Side-chain requirements of a minibinder against a UBC core domain

The site on this UBC core domain-containing protein, from an Acidobacteriota bacterium, posed a problem of mixed chemistry. Its helices and loops set aromatic, aliphatic and proline side chains among charged ones, so a partner had to cover nonpolar surface while leaving nearby charges paired or solvated. All structures and binding outcomes described here were computed, not measured.

Target sequence: MQQDQFVRSRFPHFRRTTNRGDRIKWRGTLQPSPRSDLYDVEIAYEIPCRPHIQVVTPRLTTWGDLKRQPHTFRDGSLCVHQAHEWHGNKLIAETIIPWTCLWLAFYETWLETGCWLGEGTHPDLPEHSPFGEIVGAAA

Starting minibinder, 85 residues: SRREAFLAALDAKAREAARLSADDPDFDRVVEEIRALMAEEGYRELPLTEPAPRFSRSEDFVMVAFPSPDPEDPIIFINLGRRPR

Predicted complex (target, then binder):
């Protein structure tokens, strides 16, 4: 799979960092809307693991007294898909990157309202994180 | 600056689109105006309306990505989803 070629072609401002031949990282900035914050994100990919997504800056915050954001793993990485929705034959540039930006859009609305406007429940991905929970869902 | 004026114009059109229902004929016009404004500034459209994962989907969201030709600029996403009634 030529993931890096498509990431650089689609998002030329994303930069590859490679520590070893078996792991690829990309770093780039996302802005979910013209009025949104700028988010510096890192995406790590190592076959056969699923992509790991981290917001480097800004430090993400929570609504009210909640301990963490919805759709995150315990290490703070983002949960942008259910386990069966992504396979290594999909292009990160056409899936993970736009899905991360969508997550950030929902996060910004959630910070203002306490309501997560996306569908579904937290995925169960224990190998990348102990577990994700929905936080701040409306009653 | 030129970038500030562009972002202000883009924001004004995005707000106009947000006031319209997705089936209003004016919605399609405003979307095309957004596309034209972005193209004039050198952005290219990346259609990201393909199915998103279940918990990242909303019937109120259609998002279009516009990667900047300048590698130091961020990607601009525009939410073109239906407004809640």

Target residues are identified as such; all others belong to the binder. Initially, the first helix met target P34 and R35, a loop carrying P53 and F55 covered target V80 and H81, and strand residues F61 and F77 lay against the target helix spanning P98 to F106. Each variant was made from the best design so far, the incumbent.

1. Relative to the starting design, the variant with R44I, P53E and F55W was predicted to bind worse. P53 had rested on target V80, H81 and W99, with F55 alongside. Added charge or bulk may have suited this patch poorly, but the variant could not be placed reliably.

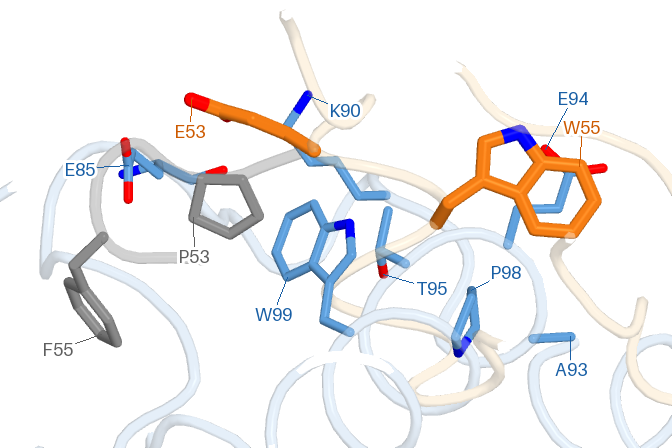
F55W and P53E overlaid on the earlier pose near target E85, E94 and W99, with old side chains gray, new ones orange and target residues blue. Dashes in these pictures mark polar contacts in a single prediction; only those that persist from model to model count as bonds in the text.

2. Where R15Y, P51A, P53I and R57L were made, predicted affinity was roughly preserved, and the incumbent stayed. R15Y removed a positive charge near target R35, while P53I kept its position nonpolar. Without a dependable structure, neutral changes could not be distinguished from offsetting ones.

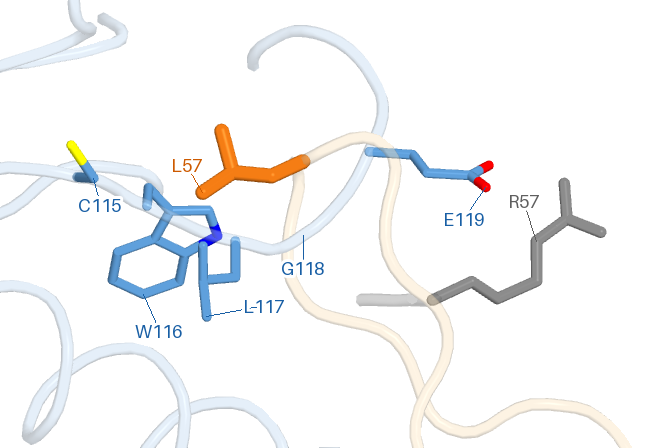
R57L overlaid on the earlier pose beside target L117, G118 and E119.

3. Introducing L48I, P71S and I75H left modelled binding about level, and none was kept. L48 had contacted target P98, and I75 target F11 and H13. Isoleucine and histidine might have served similarly, although their placement was uncertain.

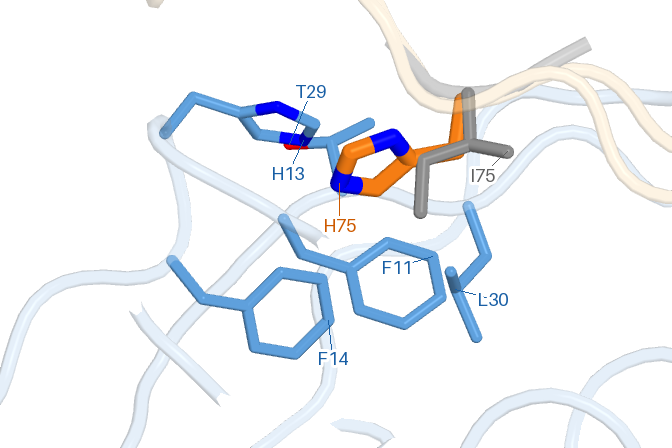
I75H near target F11, H13 and T29.

4. Together, L46Q, F61Y, I75L and F77Y reduced predicted binding. L46, F61 and F77 had covered largely nonpolar surface, including target F11, L102 and P98 respectively. Burying new polar groups may have been costly, but no trustworthy pose emerged to show this.

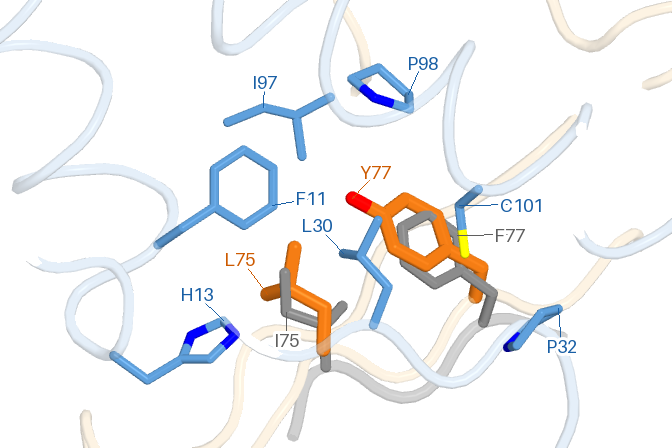
F77Y and I75L overlaid on the earlier pose near target F11, P32, P98 and C101.

5. Compared with the incumbent, R44W, A52W, S56W and F77V weakened computed binding. Valine shortened the side chain that had reached target P32, P98 and C101, while the tryptophans enlarged loop positions. Either could have mattered, as the new arrangement remained unresolved.

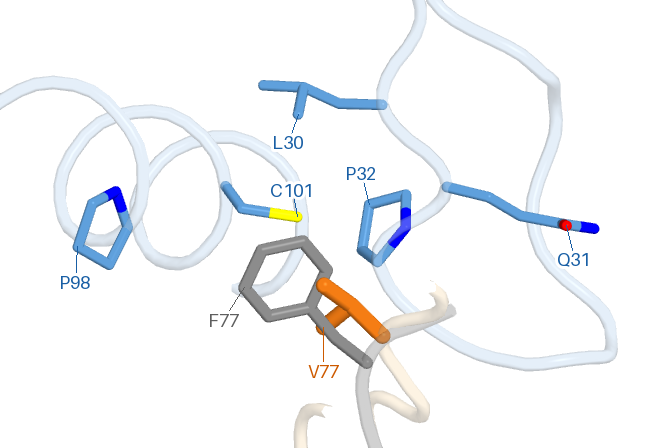
F77V overlaid on the earlier pose beside target P32, P98 and C101.

6. With T49S, R54S, R57G and N79I, predicted affinity climbed, and this variant became the incumbent. S54 retained the backbone hydrogen bond to target E85, and S49 grazed target E94, while G57 and I79 made no persistent contact. L46 gained contact with target P98, and E50 with target K90. Smaller side chains may have let the loop settle, though no mutation was isolated here.

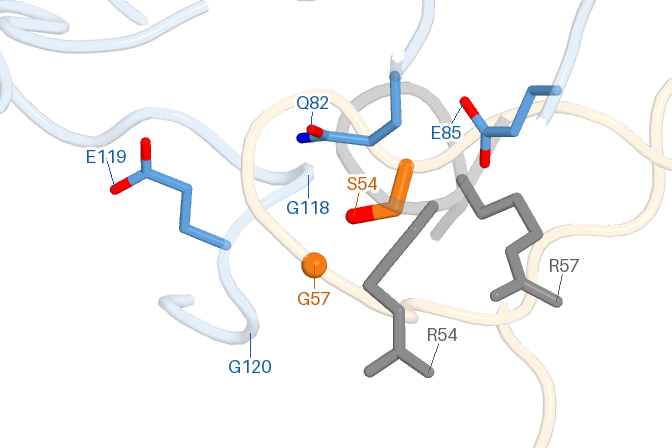
R54S and R57G near target Q82, E85 and G118.

7. Introducing I75P gave tighter modelled binding and was carried forward. In the incumbent, isoleucine had leaned on target Q31; proline instead met the rings of target F11 and H13. It plausibly also stiffened the loop before the second strand. The gain came despite loss of the salt bridge from D11 to target R35.

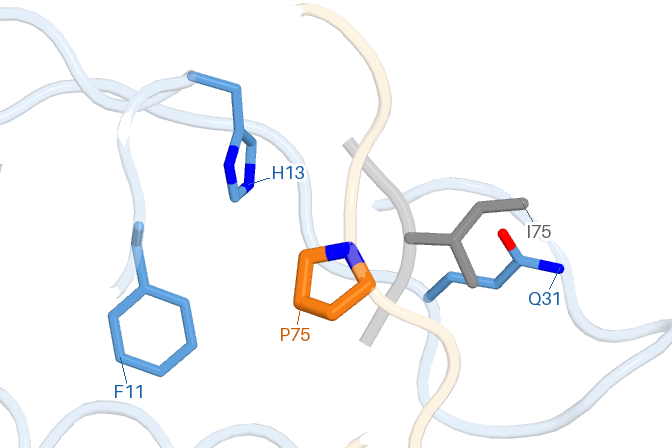
I75P beside target F11, H13 and Q31.

8. The combination F55Q, S56E, E59K and P71D sharply reduced predicted binding. F55 had nestled among target H71, V80, L102, W103 and F106, whereas glutamine only skimmed this region. The other mutated positions had been peripheral, so lost hydrophobic burial was the likeliest cause.

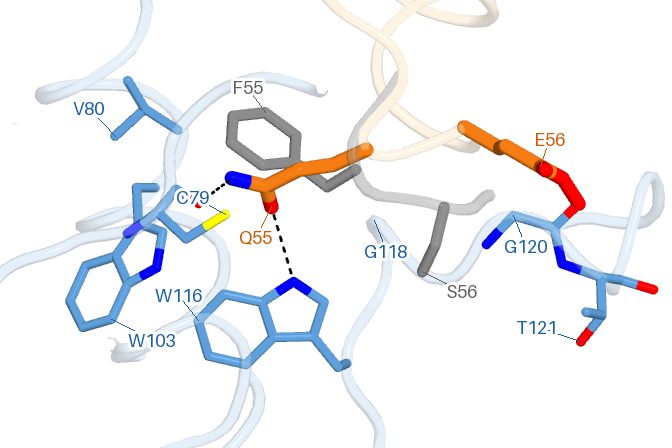
F55Q and S56E near target V80, W103 and G118.

9. Relative to the incumbent, the variant with F55M, E59P, D73V and F77Y was predicted to bind far worse. It altered both F55 and F77, the latter seated against target F11, P32, P98 and C101. As in the earlier variant containing F77Y, no reliable pose was found, and the hydroxyl alone could not be blamed.

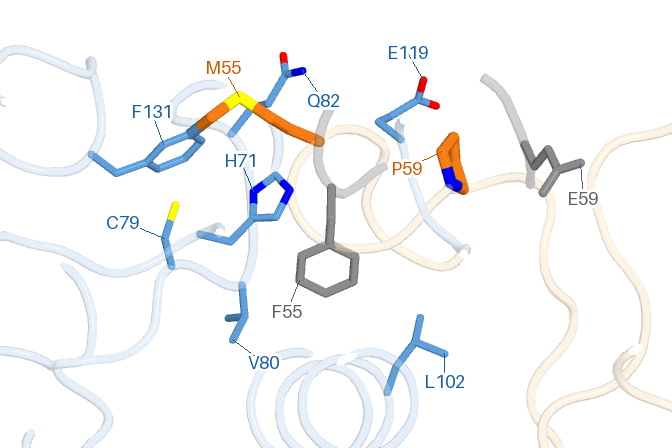
F55M and E59P near target H71, V80, L102 and F131.

10. Where F61L, I76A and F77I were made in the strands, computed affinity fell steeply. L61 still reached target F106, but A76 lost target P34, and I77 gave up packing against target F11 and P32. The binder shifted, suggesting that the smaller side chains together filled the site inadequately.

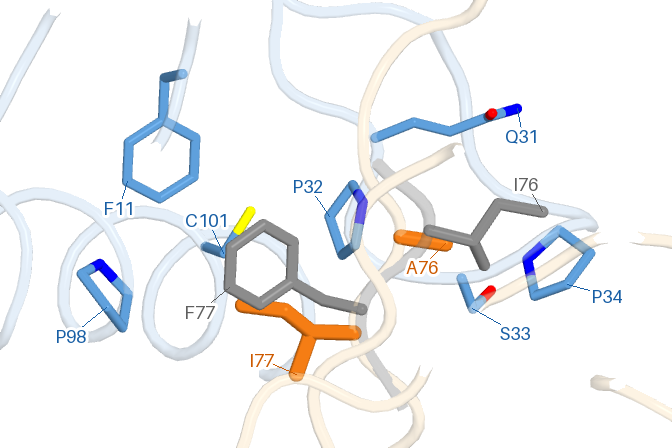
F77I and I76A near target F11, P32, P34 and P98.

11. Introducing L46V gave looser predicted binding. Both side chains touched target R10, so local contacts did not explain the result. Farther along the loop, a backbone hydrogen bond that the incumbent made between G57 and target G118 disappeared, which may have contributed.

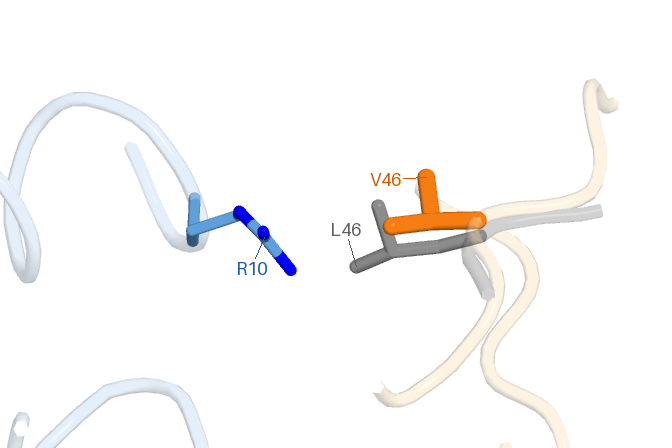
L46V beside target R10.

12. On its own, F77M greatly reduced modelled binding, and the variant had no well-defined placement. Methionine is also hydrophobic, so the surface formed by target F11, P32, P98 and C101 apparently favored the flat, rigid shape of phenylalanine.

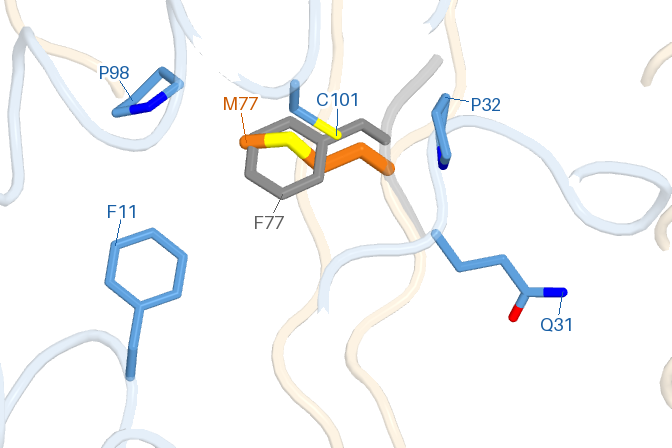
F77M among target F11, P32, P98 and C101.

13. Against the incumbent, the reversion G57R was computed to bind far worse. Glycine had hydrogen-bonded to target G118, backbone to backbone, whereas the arginine variant could not be positioned with confidence. The loop may have needed glycine's small size or conformational freedom, which suggested that R57G had contributed to variant 6.

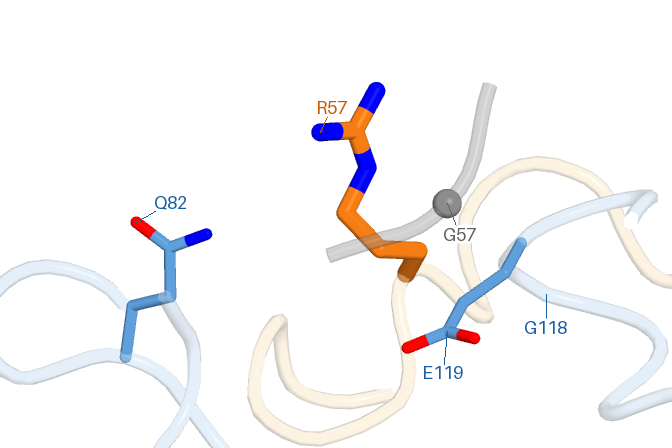
G57R overlaid on the earlier pose near target Q82, G118 and E119.

14. With R15K, E72F, P75E and F77H, predicted affinity dropped markedly. E75 and H77 made only glancing contacts where their predecessors had sat against target F11 and its neighbors. K15 lacked the salt bridge from R15 to target E112, and the pose moved. Polar side chains seemed ill suited to the nonpolar patch, though their share of the loss was unknown.

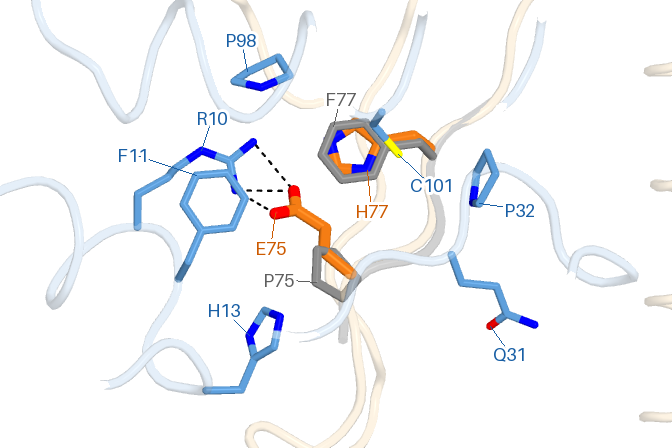
F77H and P75E near target F11, H13, Q31 and P32.

15. Introducing F61V gave much looser computed binding. Valine contacted target L102 in place of target F106, while D11, A14 and I76 all parted from target P34. The short, branched side chain may have changed how the strand sat, with effects across the interface.

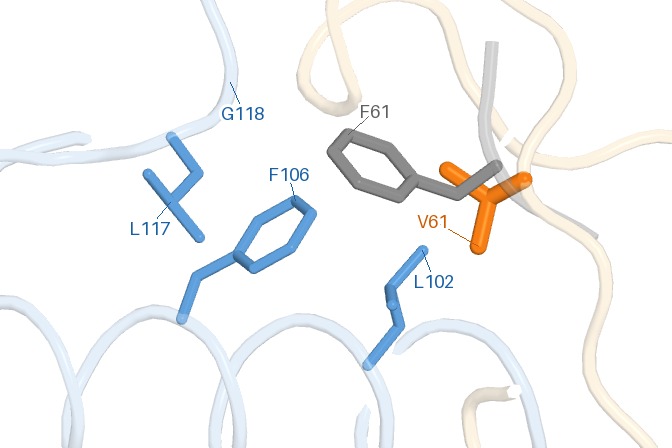
F61V beside target L102 and F106.

16. In combination, A52P, F55L and P67S boosted predicted binding, and all were retained. A52 had only brushed the surface, but P52 engaged target H81, E85 and W99. L55 kept most of the hydrophobic partners of F55, exchanging target H71 for target W99, and S67 lightly touched target R10. The pose shifted, restoring the salt bridge from D11 to target R35. Improved loop packing was a plausible cause, but the mutations were not separated.

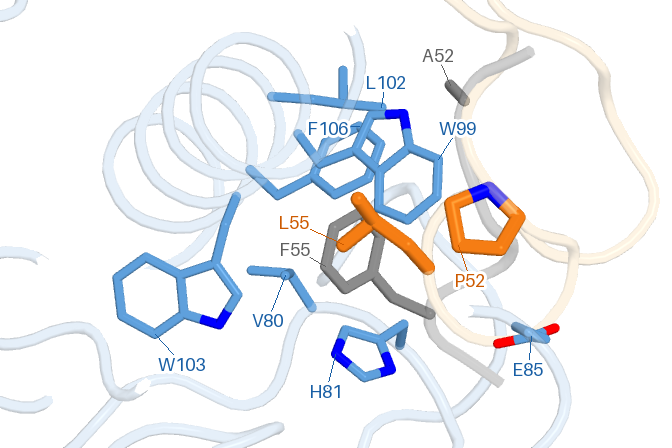
F55L and A52P near target V80, H81, W99 and W103.

17. Relative to that incumbent, the F6L variant was predicted to bind better, and it was kept. Neither residue at this helical position contacted the target consistently. Nearby, however, R3 gained a hydrogen bond to target Q31, L7 met target P34, and R15 formed a salt bridge with target E127. The effect was presumably indirect, through repositioning of the first helix.

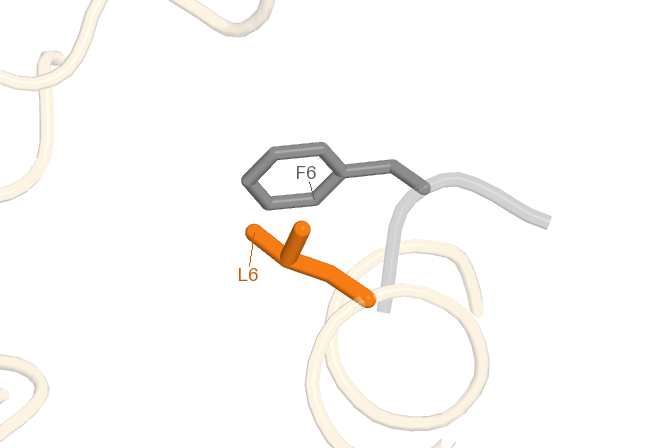
F6L, with no target residue close enough to be drawn.

Variant 17 was the best overall, with a confidently modelled interface and far better predicted binding than the start. It carried F6L, T49S, A52P, R54S, F55L, R57G, P67S, I75P and N79I.

Final sequence: SRREALLAALDAKAREAARLSADDPDFDRVVEEIRALMAEEGYRELPLSEPPPSLSGSEDFVMVAFSSPDPEDPPIFIILGRRPR

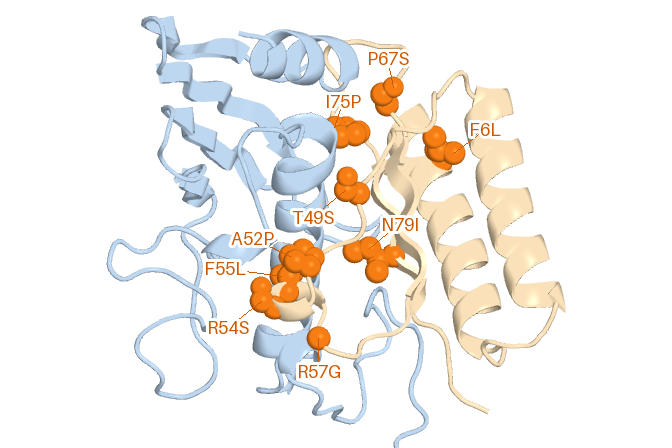
The final complex, with the target pale blue, the binder pale orange and side chains that differ from the start as orange spheres.

The predictions favored closely fitted nonpolar side chains at the center of this site. Single mutations gave the firmest evidence: phenylalanine at binder position 77 against target F11, P32, P98 and C101; phenylalanine at 61 near target L102; proline at 75 against target F11 and H13; glycine at 57; and leucine at 46 and, indirectly, at 6. Combined mutations also supported proline at 52 and a hydrophobic residue, not necessarily aromatic, at 55, both near target W99. Polar contacts completed the final interface, with S54 bonding to target E85, D11 to target R35, and R15 to target E127 and E133, although none was tested alone. The predictions disfavored valine at 46 or 61, arginine at 57 and every variant that replaced F77, and, less certainly, glutamine at 55 or glutamate at 75.